# Side-chain replacements in a minibinder against a UPF0113 domain protein

This site on the UPF0113 domain-containing protein from Candidatus Marsarchaeota group 2 mixes aliphatic and aromatic side chains with charged groups, spread over helices, strands and loops. A binder has to shield the nonpolar surface while leaving the polar groups access to partners or to water. Here, variants of a 77-residue helical minibinder are each compared with the working design, the best one up to that point. None of these binders has been made or assayed, and all structures and binding effects are predictions.

Target sequence: MQGNQELRGILRPPNPDELRSFNSALEGCGATLPANYTLLVHELSYREVYVFSDTMVLRVAEQLSVKRNVYFAGIFAGSFRRGRFRLGLDLAEHLYRLGRLSSIVEVNYEEEQRFLYGRDLEGLTPRENLSTSGTVVVVNGAGDVLGLGRYDERSGRLVNLVDKGWYLRRGH

Starting binder sequence: SEDDEIANLITQLLMVVRNSQSEEAKDRAMEISKEIIRGTDSKDALDMVLEVLSEMNHKSMRFVEVSQTLVKRMKQV

In silico complex, binder last:
């Protein structure tokens, strides 16, 4: 019986600073959140952000929150580190599939293998007009989402932020 | 108990969702989990399933779907 002694987190709306940091992160990768989505912050040892796309689910989750924090019925959006919001892969991929995220880098098979093995990539040609370092969704030629990176157009360097290879290996 | 059996079965299915290398197996495990939840009338069993999901806290769209199904079912019972 694990979890019986866990501290309970606080589930609440974002404050203005948190909302600004969230919006800045989305803007930085050319992403937009549908207007009907609602953000909730789950705060325990650190702050995680969840988005709720279904009004009925949100209403039920709010009714249950009196006794239980059901934050995991929302889509994980990311977390705060050192006071700044860091976009997570779940929301990024979700927005990409909705056509609401434009910062994308396509990689070839060899680059895909390196990326999924947790490595940074170098020598990439620009895909979009990304004039500064920015968060991008990394995809292969078949349209599979591999993870998130930080792309620097000047150097052609892609820093591996999150990859599905690491994620899959953790499941062992 | 029957409640424990339901929670254990859901746990095994969610381990498939988290760990399997097969996208088809993950999808089937997710759908089976949703069907079991929809057919569960015991509040205690549903509370146990909620605890399983909370403890695993696996960040994936499949877990979101199972969690949403659970939340909706808990409203009904």

## Helix 4 and the preceding loop

With p.Val71Ala, in binder helix 4, computed binding goes down sharply. Valine rests against target Val60, whereas the alanine variant cannot be placed reliably on the target. A single methyl group probably covers too little of this nonpolar surface.

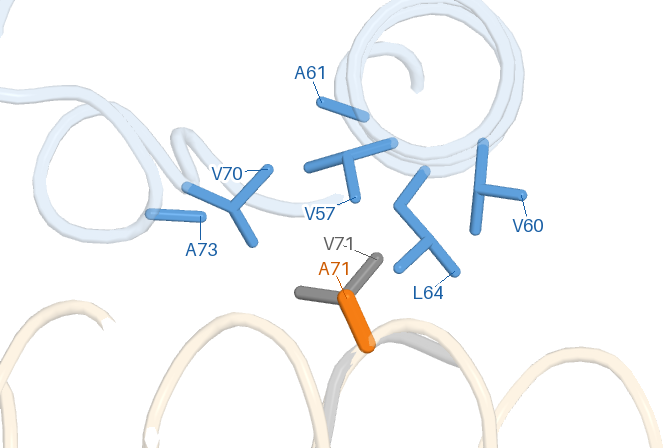
Binder p.Val71Ala overlaid on the earlier pose, with the old side chain gray, the new one orange and target residues, including Val60, Ala61 and Leu64, blue. Here and below, any dashes link polar atoms that lie close in one sampled model; the text follows the consensus of the predictions, so the two can differ.

The predicted effect of p.Lys59Arg, in the loop before helix 4, is negative. Lysine forms a salt bridge with target Glu48 and lies against target Phe76. The arginine variant has no dependable modelled position, so contacts cannot explain the loss, but positive charge alone appears insufficient.

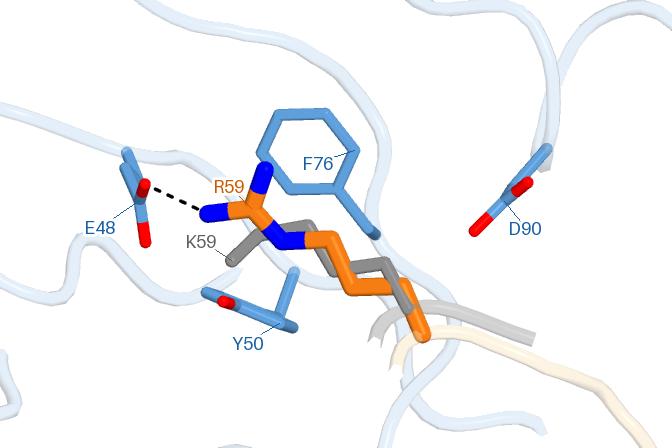
Binder p.Lys59Arg with target Glu48, Tyr50, Phe76 and Asp90.

At the next loop position, p.Ser60Phe brings a large predicted loss. The serine backbone hydrogen-bonds to target Asp90, while the phenylalanine variant's placement is uncertain. A bulky ring may not fit where the main chain approaches the target so closely.

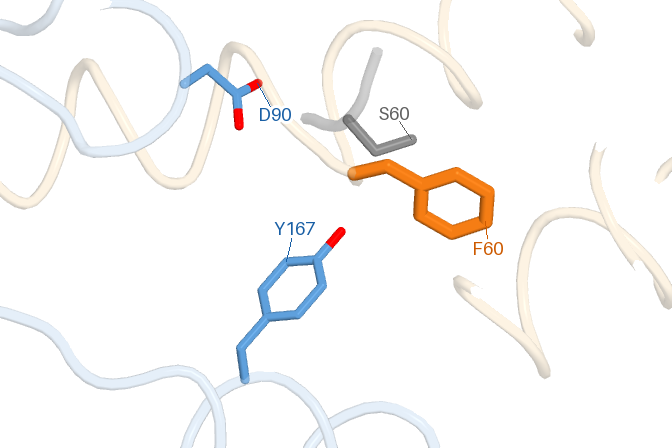
Binder p.Ser60Phe overlaid on the earlier pose, with target Asp90 and Tyr167.

Back in helix 4, p.Val71Leu greatly improves the modelled interface. Valine touches only target Val60, but leucine also reaches target Ala61 and Ala73. Binder Lys72 gains contact with target Val57, and binder Lys75 loses its hydrogen bond to target Gln63. The longer aliphatic chain seems to fill this hydrophobic patch more completely, consistent with the alanine result. Leu71 enters the working design.

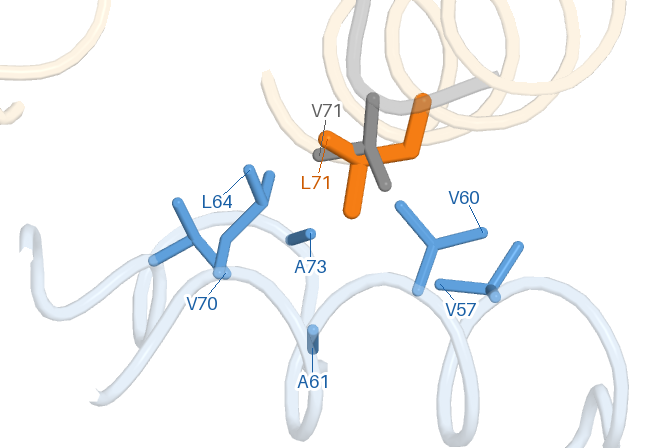
Binder p.Val71Leu among target Val57, Val60, Ala61, Leu64, Val70 and Ala73.

One helical turn further along, p.Lys75Ala is far superior by the score. Lysine leans on target Val60, whereas alanine only grazes target Met56 and Val60, and binder Met74 now meets target Leu64. Removing a long, charged side chain that no longer has its hydrogen bond may let the helix settle against the nonpolar surface. Ala75 is carried forward with Leu71.

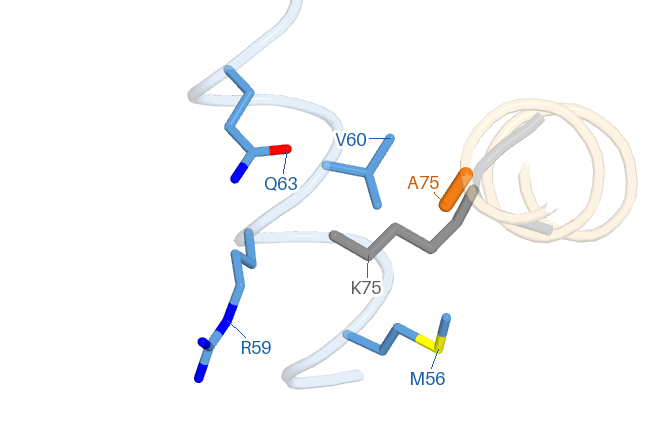
Binder p.Lys75Ala with target Met56, Arg59, Val60 and Gln63.

## The paired helices and their connecting loop

In binder helix 3, p.Leu50Val lowers computed binding. Leucine spans target Arg68, Val70 and Phe72, but valine keeps only the Arg68 contact. The shorter, beta-branched side chain apparently cannot reach the hydrophobic part of this target segment.

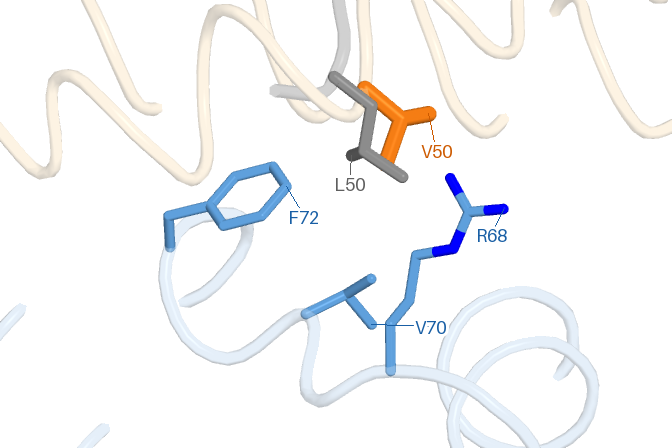
Binder p.Leu50Val with target Arg68, Val70 and Phe72.

In helix 4, p.Leu71Lys has a strongly negative predicted effect. In the working design, leucine now sits against target Val60, Ala61 and Leu64; with lysine, no trustworthy arrangement of the complex emerges. Lysine has ample length, but burying its charge among these side chains is probably costly.

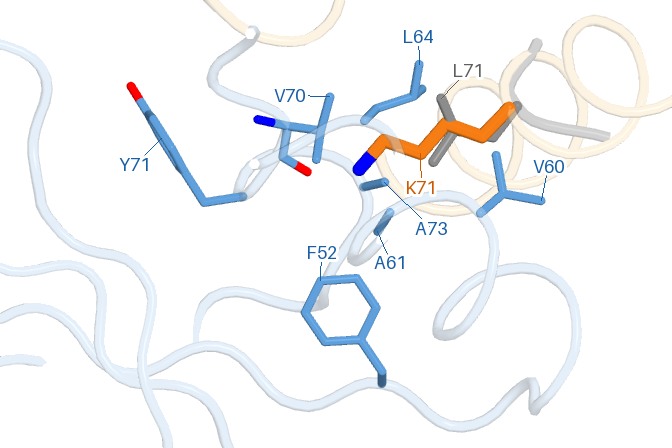
Binder p.Leu71Lys overlaid on the earlier pose, with target residues including Val60, Ala61 and Leu64.

With p.Lys59Tyr in the connecting loop, the modelled interface deteriorates markedly. Tyrosine hydrogen-bonds to target Glu48 and Tyr50, in place of lysine's salt bridge to Glu48 and contact with target Phe76. Binder Asn57 also loses its hold on target Tyr71, and binder Met61 parts from target His94. Together with the arginine result, this suggests that the position needs both the charge and the slender shape of lysine.

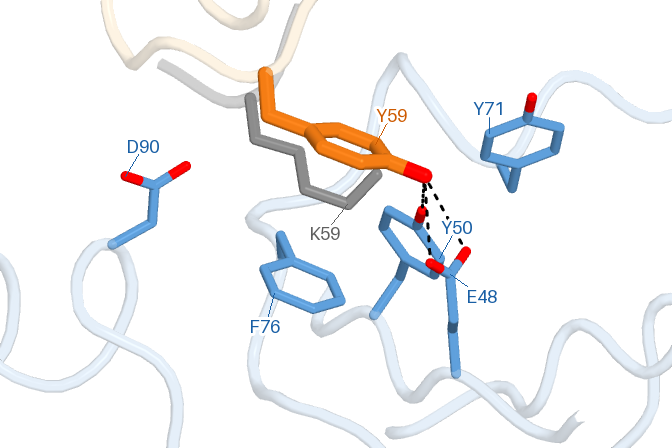
Binder p.Lys59Tyr with target Glu48, Tyr50, Tyr71, Phe76 and Asp90.

In helix 3, p.Glu51Asp gives a predicted gain. Both acids form a salt bridge with target Arg68, and the new contacts arise nearby: the backbone of binder Asp47 hydrogen-bonds to Arg68, and binder Ser54 hydrogen-bonds to target Glu6. The shorter acid may hold the helix and the arginine in a geometry that permits these bonds. Asp51 joins Leu71 and Ala75 in the working design.

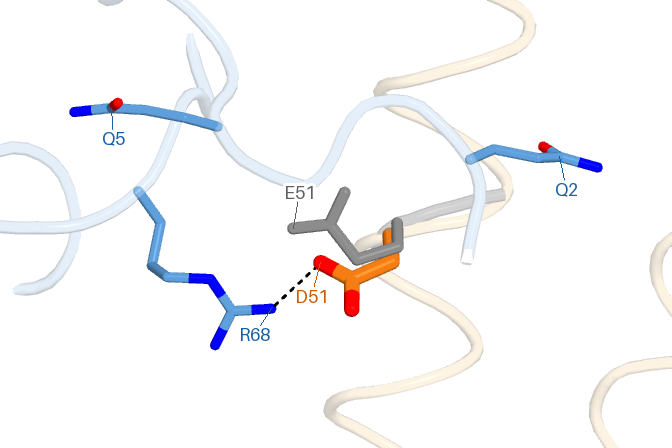
Binder p.Glu51Asp with target Gln2, Gln5 and Arg68.

Repeated on this background, p.Leu71Lys is far inferior by the score. Leucine still covers target Val60, Ala61 and Leu64, and the lysine variant again lacks a reliable placement. The added hydrogen bonds on helix 3 do not seem to offset a charge in the hydrophobic patch.

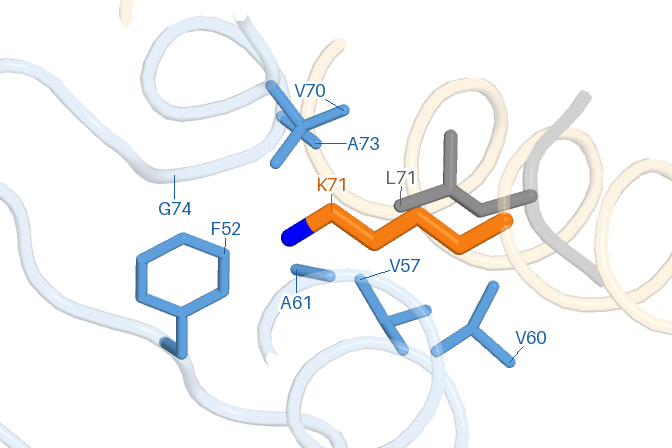
Binder p.Leu71Lys overlaid on the earlier pose, with target residues including Val57, Val60, Ala61 and Ala73.

## The edges of the interface

Computed binding goes down with p.Asp47Glu, in helix 3. Aspartate engages target Arg68 through both a salt bridge and a backbone hydrogen bond, whereas glutamate keeps only the salt bridge. The bond from binder Ser54 to target Glu6 also disappears. Since the charge is unchanged, the extra methylene probably disturbs the spacing of this polar network.

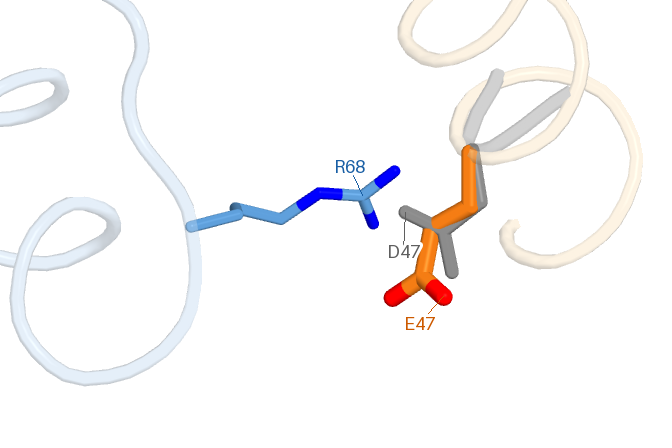
Binder p.Asp47Glu beside target Arg68.

Near the end of helix 4, p.Met74Leu produces a predicted loss. Methionine lies against target Leu64, which leucine scarcely reaches. The hydrogen bonds from binder Asp47 to target Arg68 and from binder Ser54 to target Glu6 are lost too. Methionine's longer, flexible chain may help seat both helices.

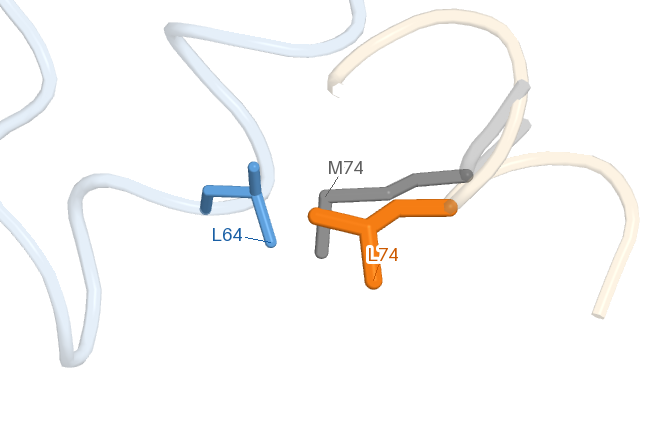
Binder p.Met74Leu beside target Leu64.

In the connecting loop, p.Asn57Gly makes the modelled interface deteriorate sharply. Asparagine both rests on target Tyr71 and hydrogen-bonds to it, while glycine makes only marginal contact, and binder Leu50 loses target Val70. New contacts from binder Glu23, Phe63 and Lys72 to target Trp166, Phe72 and Met56, respectively, do not compensate. Removing the side chain likely takes away an anchor and loosens the loop.

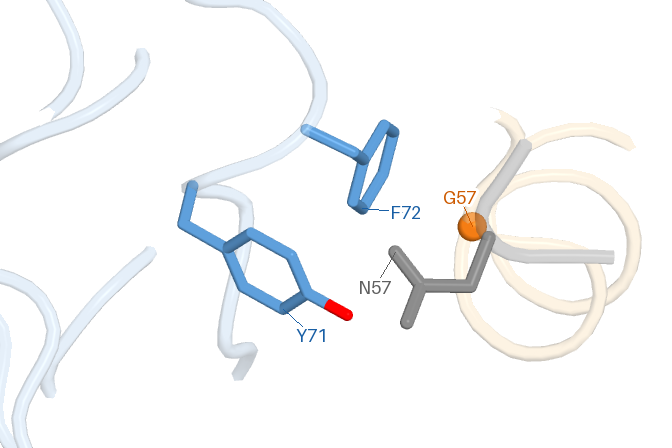
Binder p.Asn57Gly with target Tyr71 and Phe72.

The helix 3 replacement p.Asp47Trp causes a large predicted loss. Tryptophan lies across target Leu64 and Arg68 but gives up the salt bridge and backbone hydrogen bond to Arg68, and binder Ser54 loses its bond to target Glu6. Binder Glu23, Phe63 and Leu71 gain contacts with target Trp166, Phe72 and Ala73, respectively. Given the milder loss with glutamate, charge pairing appears to matter more here than added contact surface.

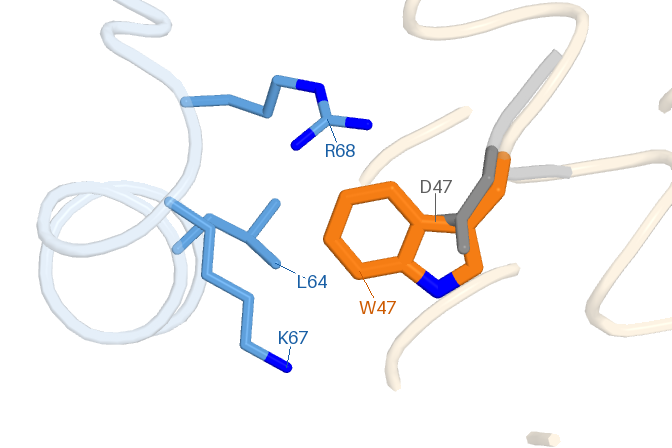
Binder p.Asp47Trp with target Leu64, Lys67 and Arg68.

The loop replacement p.Ser60Asn is inferior by the score. Serine's backbone hydrogen bond to target Asp90 gives way to a glancing contact, and binder Asp47 and Ser54 lose their hydrogen bonds to target Arg68 and Glu6. Asparagine costs less than the bulkier phenylalanine did on the starting design, which fits a position with little spare room.

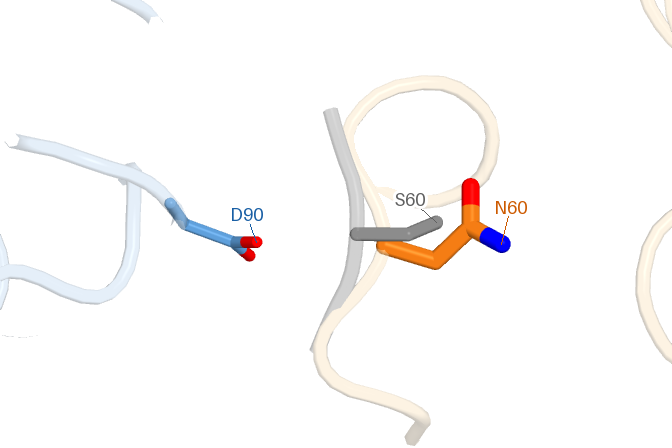
Binder p.Ser60Asn beside target Asp90.

## The interface as a whole

The best design of the series carries p.Glu51Asp, p.Val71Leu and p.Lys75Ala. Its computed binding is far above that of the starting design, and its interface is predicted with confidence.

Final binder sequence: SEDDEIANLITQLLMVVRNSQSEEAKDRAMEISKEIIRGTDSKDALDMVLDVLSEMNHKSMRFVEVSQTLLKRMAQV

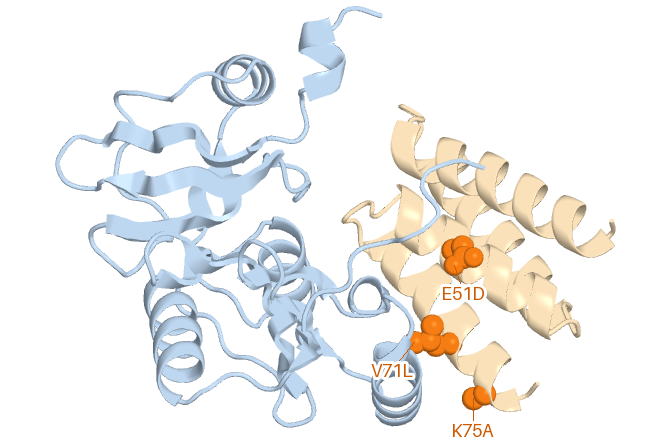
The final complex, with the target pale blue, the binder pale orange and the side chains that differ from the start as orange spheres.

The predictions favor nonpolar side chains with enough reach: binder Leu71 against target Val60, Ala61 and Leu64, binder Met74 against target Leu64, and binder Leu50 against target Val70 and Phe72. Beside this patch, alanine is preferred to lysine at binder position 75. Binder Leu53, Met61, Val64, Ser67 and Gln68 extend the modelled contact surface, although no variant tests them.

At the polar margins, the predictions favor closely fitted partners. These are aspartates at binder positions 47 and 51 for target Arg68, binder Lys59 for target Glu48, binder Asn57 for target Tyr71, and the small binder Ser60, whose backbone meets target Asp90. They disfavor a charge or a short side chain at binder position 71, reduced reach at 50 or 74, glycine at 57, and added bulk at 47, 59 or 60, even when the replacement preserves the charge.